# Substitutions in an antibody Fv against a Trm112p-like protein

The target is a Trm112p-like protein from Bacteroidota.

Target sequence: MKKDLINKLCCPFDKNELELQIFAEDLSEDIREGILICPSCKRYYPIIHGIPIMSPDEYREKELELPIINRWKNQLKTSTVENFRVIEK

Starting Fv, with heavy (HC) and light (LC) chains each numbered sequentially: VH: EVQLLESGGGLVQPGGSLRLSCAASGFTVSSYPMSWVRQAPGKGLEWVSAITRSGRYTYYADSVKGRFTISRDNSKNTLYLQMNSLRAEDTAVYYCVKEDPKSTEEEETYSASWGRGTTVTVSS VL: QSVLTQPPSVSEAPGQRVTIACSGSSSKTRGYLVSWYQQLPGKAPTLLIYYNKKRPSGVSDRFSGSKSGTSASLAISGLQSEDEADYYCAAFDPLKSLDVFGGGTKVTVL

The predicted pose of the binder on its target:
């Protein structure tokens, strides 16, 4: 994913700007792994193999995503995830 | 009560400019994503432009990119569409749209409020 | 080339059910959230359906929305003369932050 693509991405539900956290880049500085978070609804959209998963909840496969999200657990700040959303307390 | 009142339409020659205004009441324009949608006579709806809640990003249909600029003035609670290099195909009723996605833990709702529109006619 | 295709018109007798299709031209539209708008003659559009199938407060349950794959549908049951209007499907492309409207469907009550 090119870094300037963030300027075009919005939450599918809120049409809100997304907050990006980068976990891995390739040698061209393209994003390979990261997470996009809607600050309004707290939905997250993972970047997996350089592809942002910008789908509504019913079109996503939690079982395919969870192992990858769990790998990022230590890099996620004070947040946990549930039902495609970040829970902050 | 939410109200959107468009103004600034009129008759203009090709190549001319107009600035549309959308005066908002009952809400703060800087708190919601807003857009312009147009409808040519006897035709369907066409999305034209949008501005994000924060105002950081603006988006445009390819047909207007480089010619139209969406903006807002928070002190006047008003959304604008600056239209330059107008063409005959820009002839339409222009609607201001306020979107309200509500994002709570228990409720995911959406509403869209439309103004009554302002007419732009581009003719020789 | 419209991303969303609707039939230009449909007609039914009062009390009947009418269905309006909204077909996506690309596999990418499978993940889009669809809205439906009613436009009465000479009026601004109003929202009937959002997020594929949800109704705003105050919208009659005679209106229902559904989506399967790249195809969405609006149904109007118990058709009444005041339902005579143009109906538009709309979708949001979150990868480009662009709204897309279908071409619209004129509903005529016979």
């Amino acid at each position: 994913m090119k870094k300037d693509l963030i300027n075009k991405l919005c939450c599918p539900f809120d049409k809100n700007e997304l907050e990006l956290q980068i976990f891995a880049e390739d040698l061209s500085e393209d994003i390979r792994e990261g997470i996009l978070i809607c600050p309004s609804c707290k939905r997250y959209y993972p970047i997996i193999h350089g592809i942002p998963i910008m789908s509504p909840d019913e079109y996503r496969e939690k079982e395919l995503e969870l192992p990858i999200i769990n790998r990022w657990k230590n890099q996620l700040k004070t947040s946990t995830v549930e039902n495609f959303r970040v829970i902050e307390k | 009560e939410v109200q959107l009142l468009e103004s600034g339409g009129g008759l203009v020659q090709p190549g001319g400019s107009l600035r549309l205004s959308c005066a908002a009441s009952g809400f703060t324009v800087s708190s919601y994503p807003m857009s312009w949608v147009r409808q040519a006579p006897g035709k369907g709806l066409e999305w034209v432009s949008a501005i994000t809640r924060s105002g950081r990003y603006t988006y445009y249909a390819d047909s207007v990119k480089g010619r139209f600029t969406i903006s807002r003035d928070n002190s006047k609670n008003t959304l604008y569409l600056q239209m330059n290099s107008l063409r005959a195909e820009d002839t339409a009723v222009y609607y201001c749209v306020k979107e309200d996605p509500k994002s709570t833990e228990e409720e995911e709702t959406y509403s869209a409020s439309w103004g009554r529109g302002t007419t732009v006619t581009v003719s020789s | 080339q419209s991303v969303l295709t609707q039939p230009p018109s449909v007609s039914e007798a009062p009390g009947q059910r009418v269905t309006i299709a909204c077909s996506g031209s690309s596999s990418k539209t499978r993940g889009y959230l669809v809205s439906w708008y009613q436009q009465l003659p000479g009026k601004a559009p109003t929202l009937l359906i959002y997020y594929n199938k949800k109704r705003p407060s105050g919208v009659s349950d005679r209106f229902s929305g559904s989506k399967s794959g790249t195809s969405a549908s609006l149904a109007i049951s118990g058709l009444q003369s005041e339902d005579e209007a143009d109906y538009y499907c709309a979708a949001f492309d979150p990868l480009k932050s662009l709204d897309v409207f279908g071409g619209g469907t004129k509903v005529t009550v016979l």

All structures and outcomes here are computed rather than measured, and real binding may differ.

## CDR-L3 and CDR-H2

The first design applies LC L95→I/S97→T to the starting Fv, the initial baseline. In CDR-L3, L95 rests against target L9 and M54, while S97 hydrogen-bonds to the backbone of target K8. The variant is predicted to be a much weaker binder than the baseline. No reliable binding mode emerges. Both new residues branch at the β-carbon and may crowd the loop, but their effects cannot be separated here.

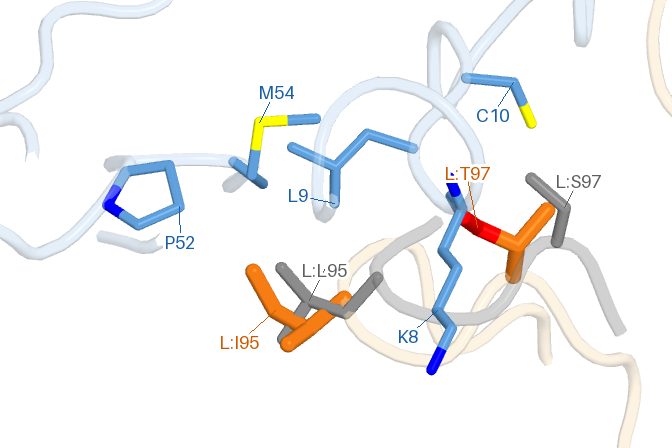
LC L95→I/S97→T near target K8, L9, C10, P52 and M54, with old side chains in gray, new ones in orange and target residues in blue. In every panel, a dashed line is a polar contact in that particular model; only those that persist from model to model count as bonds in the text.

LC S97→D changes only the serine bonded to the target K8 backbone. As far as predicted binding goes, it is highly detrimental. The complex again cannot be placed with confidence. A carboxylate is plausibly a poor neighbor for backbone carbonyls and the nonpolar target L9, even with a lysine nearby.

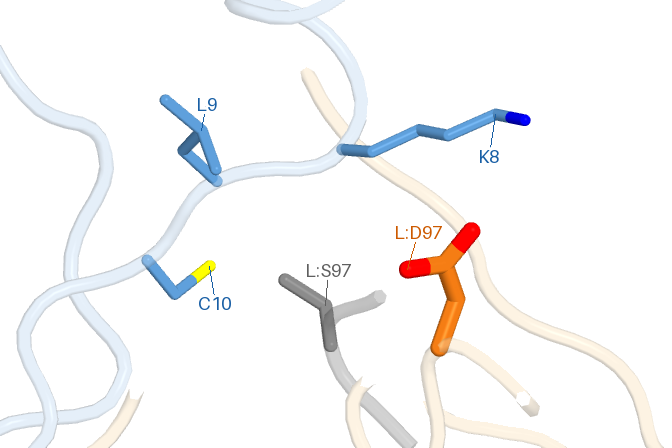
LC S97→D, overlaid on the baseline pose, with target K8, L9 and C10.

HC Y57→H/LC F92→Q replaces two aromatic residues. Y57, in CDR-H2, hydrogen-bonds to target N7 and lies against N7 and E17; F92, in CDR-L3, covers target C10, P12 and K15. The computed comparison with the baseline comes out far worse, and the pose is uncertain. Both replacements are smaller and more polar, so lost packing at either site could be responsible.

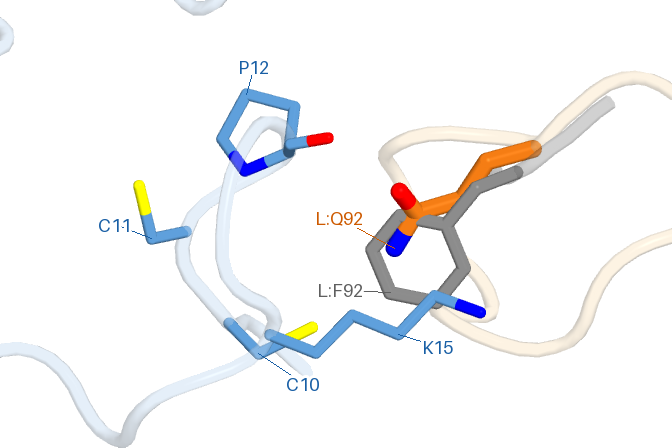
LC F92→Q with target C10, C11, P12 and K15.

## The heavy-chain loops

HC P33→F/S54→K alters a CDR-H1 proline that only grazes target D14 and a CDR-H2 serine that hydrogen-bonds to target E17. The model suggests that the pair enhances recognition of the target, and it becomes the baseline. F33 packs against target K15, while K54 touches E17 without the hydrogen bond. HC R53 gains a bond to the target D14 backbone, and HC Y57 shifts its bond to the target N7 backbone as HC Y59 loses contacts. An aromatic ring suits the long aliphatic stem of lysine, which may explain the gain, although neither substitution is tested alone.

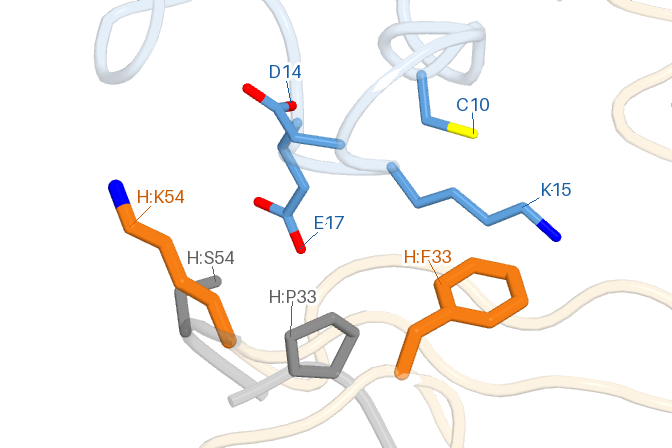
HC P33→F/S54→K with target C10, D14, K15 and E17.

HC P101→Y enlarges a CDR-H3 residue that contacts target D14 and K15. The predicted grip is about as tight as before, so proline stays. Tyrosine keeps those contacts, reaches target F13 and hydrogen-bonds to K15. Bonds form elsewhere too, but HC Y57 and T58 lose contacts with target N7 and K8, so gains and losses may cancel.

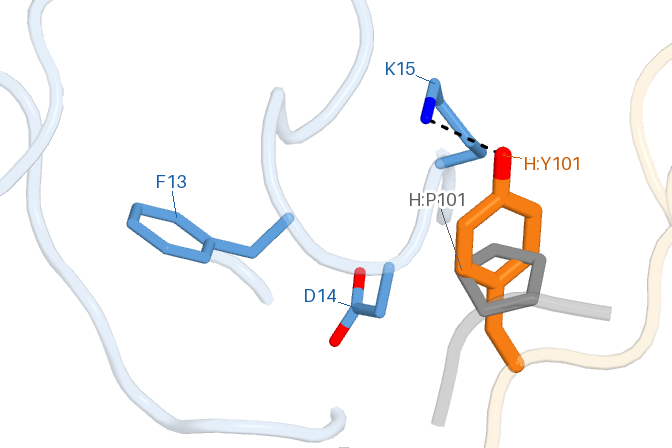
HC P101→Y with target F13, D14 and K15.

HC E108→T removes a CDR-H3 glutamate that touches target F13 and forms salt bridges with target R43 and R85. This variant is predicted to bind more strongly than the baseline and replaces it. Threonine hydrogen-bonds to R43, and LC L33 gains contact with target P12. The contacts do not readily explain why giving up salt bridges helps. In the starting structure E108 also lies near target D57, so a neutral residue may avoid repulsion while keeping a link to R43.

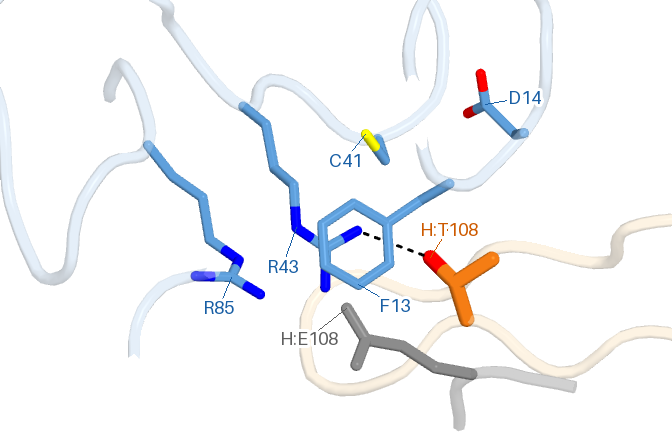
HC E108→T with target F13, D14, C41, R43 and R85.

## Around target C10, P12 and K15

LC F92→I exchanges the ring covering target C10, P12 and K15 for a branched aliphatic group. For predicted binding, the substitution is strongly detrimental. Isoleucine reaches only K15, and HC T58 loses its backbone bond to target K8. Hydrophobicity alone appears insufficient here: the site seems to need a broad ring spanning C10 and K15.

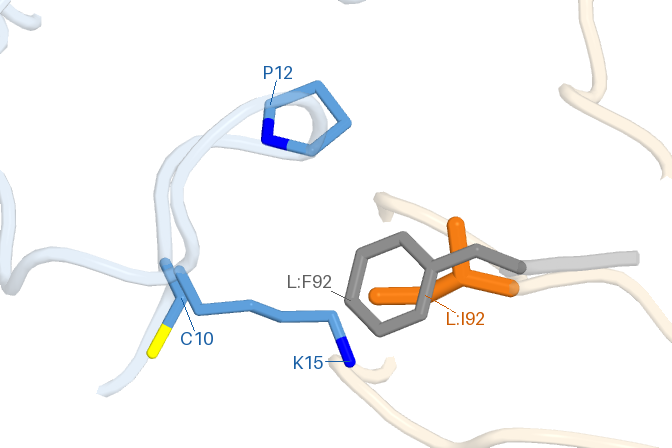
LC F92→I with target C10, P12 and K15.

HC F33→W/LC F92→S enlarges one ring beside target K15 and removes the other, which also covers target C10 and P12. Against the baseline, the computed result is far worse. No dependable pose is found. Given the isoleucine result, loss of the LC ring is the likelier cause, and a larger HC ring does not make up for it.

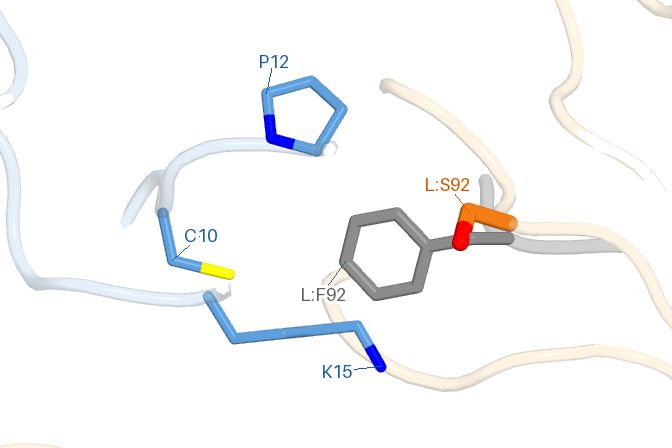
LC F92→S, overlaid on the baseline pose, with target C10, P12 and K15.

The next design is HC Y57→E/LC G31→Q/L33→W. Y57 bonds to the target N7 backbone and packs against target N7, K8 and E17. In CDR-L1, G31 makes only glancing contact with target S55, P56 and Y59, while L33 lies against target P12, F13 and P56. The model suggests that the combination hinders recognition, and it is dropped. E57 retains only K8, Q31 remains marginal, and W33 misses P12; HC T108 also loses its bond to target R43. Trading the tyrosine ring for an acid near target E17 is a plausible cost, but no substitution is isolated.

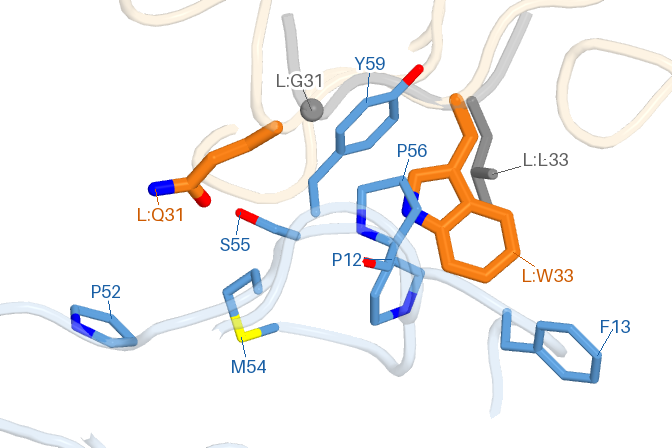
LC G31→Q/L33→W with target P12, F13, M54, S55, P56 and Y59.

HC F33→W/T108→E/LC P94→F changes the ring on target K15, the threonine bonded to target R43 and a CDR-L3 proline resting on target P12 and M54. The predicted grip is much looser than before. W33 adds target C10, E108 restores a salt bridge to R43, and F94 keeps the proline's partners. However, the pose shifts, and LC L33, Y51 and F92 lose target P12, F13 and C10, respectively. Replacing the compact, rigid proline may displace the light chain, and the return to glutamate probably adds to the loss.

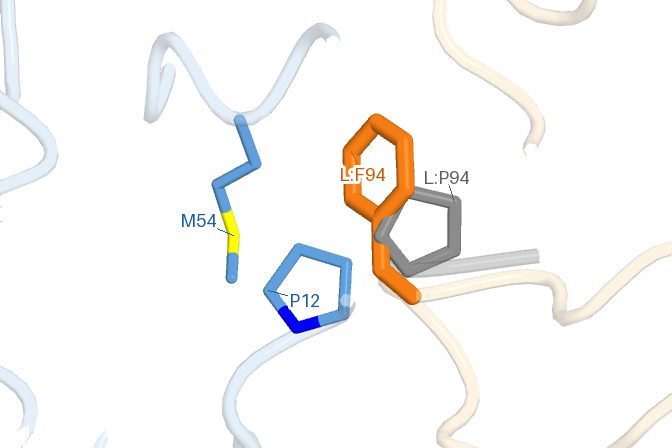
LC P94→F with target P12 and M54.

In HC F33→W/P101→R/LC G31→N, the original residues respectively touch target K15, touch target D14 and skim target S55, P56 and Y59. Predicted binding is essentially no different from that of the baseline, which is retained. W33 again covers target C10 and K15, R101 bonds to the target F13 backbone, and N31 bonds to S55. These gains may be offset by R101 placing a positive charge near K15 and by loss of the bond between HC T108 and target R43. Tryptophan at HC 33 can thus be accommodated, which points to the accompanying substitutions in its earlier appearances.

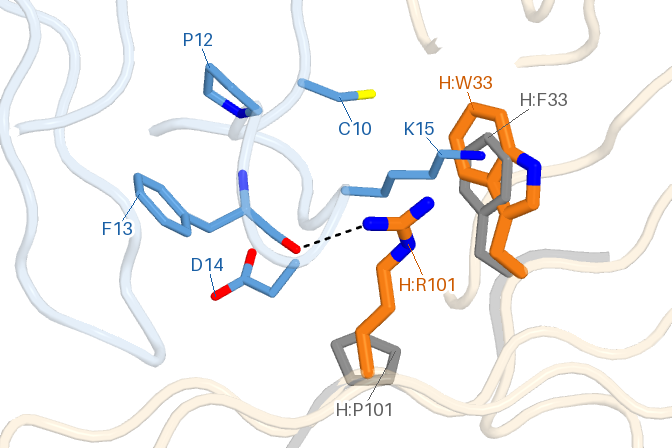
HC F33→W/P101→R with target C10, P12, F13, D14 and K15.

HC R53→K/K54→S/LC F92→W changes an arginine hydrogen-bonded to target N16, the lysine against target E17 and the ring over target C10, P12 and K15. In terms of predicted binding, the combination is beneficial, and it becomes the baseline. K53 keeps the N16 bond, S54 recovers the original E17 bond, and W92 covers C10 and K15, though not P12. LC L95 also regains target M54. The larger ring and the restored hydrogen bond are both plausible contributors, and the credit cannot be assigned.

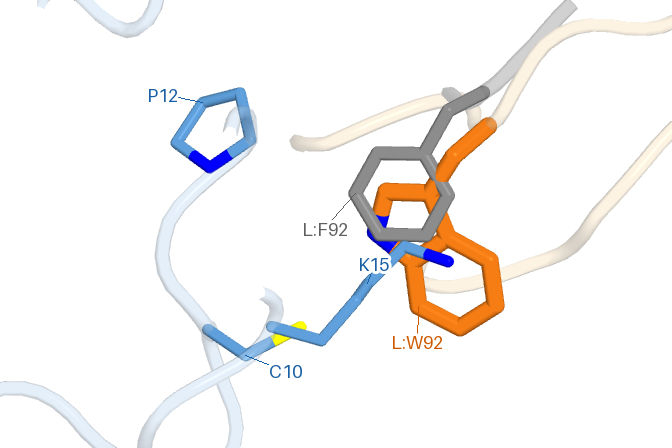
LC F92→W with target C10, P12 and K15.

## The flanks at target E17, F13 and L9

HC S54→P replaces the serine hydrogen-bonded to target E17. The computed comparison with the baseline is worse, so serine stays. Proline touches E17 without bonding to it. Because lysine also lacked this bond in an improved design, proline's rigid backbone and missing amide hydrogen may matter as much as the lost hydroxyl.

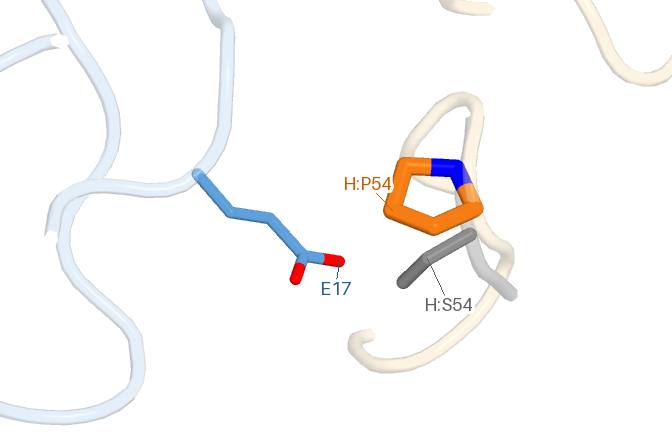
HC S54→P with target E17.

LC Y51→V shortens a CDR-L2 tyrosine that packs against target F13 and hydrogen-bonds to its backbone. The model suggests that recognition is largely unaffected, and the substitution is not kept. Valine makes no consistent target contact, but HC P101 gains target K15, and HC S103 gains target D14 and a backbone bond to target S40. CDR-H3 may therefore compensate for the missing tyrosine.

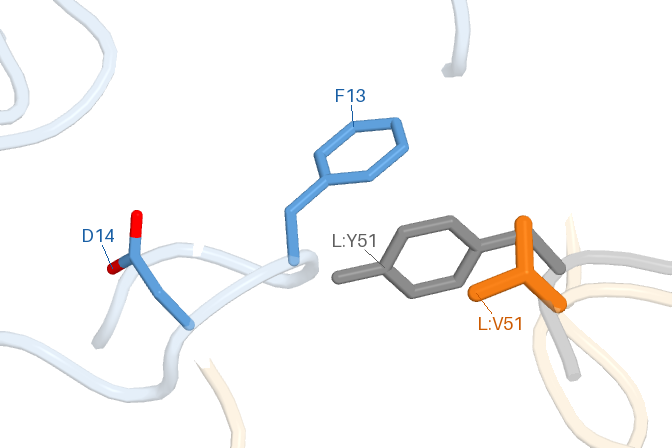
LC Y51→V with target F13 and D14.

HC E99→D/LC S97→L shortens the CDR-H3 acid paired with target K15 and replaces a serine that now only brushes target K8 and L9. The predicted grip is neither appreciably tighter nor looser, leaving the baseline unchanged. D99 preserves the salt bridge, and L97 packs against K8 and L9. The contrast with the earlier losses at LC 97 may reflect side-chain chemistry, or the fact that this baseline no longer relies on the serine's hydrogen bonds.

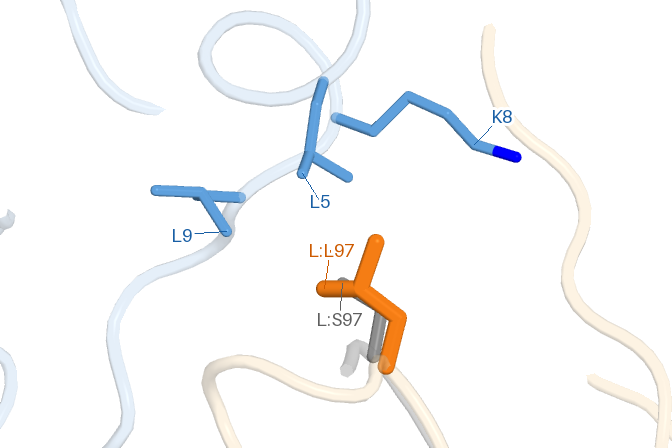
LC S97→L with target L5, K8 and L9.

LC L95→I alters a leucine that now sits against target P52 and M54. The variant is predicted to bind about as well as the baseline, and leucine stays. Isoleucine keeps both contacts, suggesting that either aliphatic shape fits. This points toward LC S97→T as the liability in the first design, although the backgrounds differ.

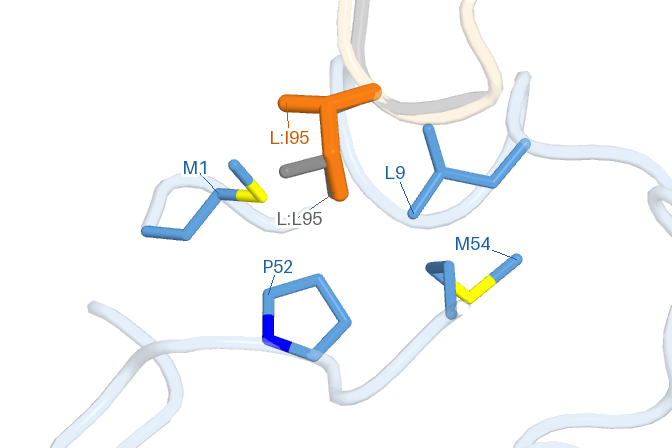
LC L95→I with target M1, L9, P52 and M54.

## What the target favors

The best design carries HC P33→F/R53→K/E108→T and LC F92→W, with HC 54 back at serine. It is predicted to bind far better than the starting Fv, with a confidently modelled interface.

Its sequence: VH: EVQLLESGGGLVQPGGSLRLSCAASGFTVSSYFMSWVRQAPGKGLEWVSAITKSGRYTYYADSVKGRFTISRDNSKNTLYLQMNSLRAEDTAVYYCVKEDPKSTEEETTYSASWGRGTTVTVSS VL: QSVLTQPPSVSEAPGQRVTIACSGSSSKTRGYLVSWYQQLPGKAPTLLIYYNKKRPSGVSDRFSGSKSGTSASLAISGLQSEDEADYYCAAWDPLKSLDVFGGGTKVTVL

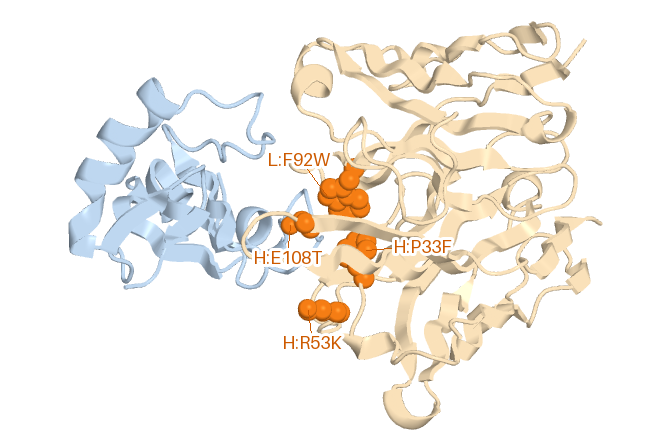
The final complex, with the target in pale blue, the binder in pale orange and side chains that differ from the start as orange spheres.

The predictions favor an interface centered on the target loop from C10 to E17. The clearest preference is for a large aromatic residue at LC 92, over target C10 and K15. K15 is further enclosed by a ring at HC 33 and an acid at HC 99, where either glutamate or aspartate appears to serve. Target N16 and E17 take hydrogen bonds from HC K53, T52 and S54, and E17 also pairs with HC R56. At target R43, neutral threonine at HC 108 is preferred to glutamate.

The nonpolar surface of target P12, P52, M54 and P56 suits LC L33, P94 and leucine or isoleucine at LC 95. Keeping HC Y57 against target N7 and K8, and keeping LC P94, is prudent, although both were changed only in combinations. HC 101 and LC 51 appear more permissive, and extra contacts from HC 101 bring no predicted gain. The predictions argue against nonaromatic residues at LC 92, proline at HC 54 and, at least in the starting background, aspartate and possibly threonine at LC 97.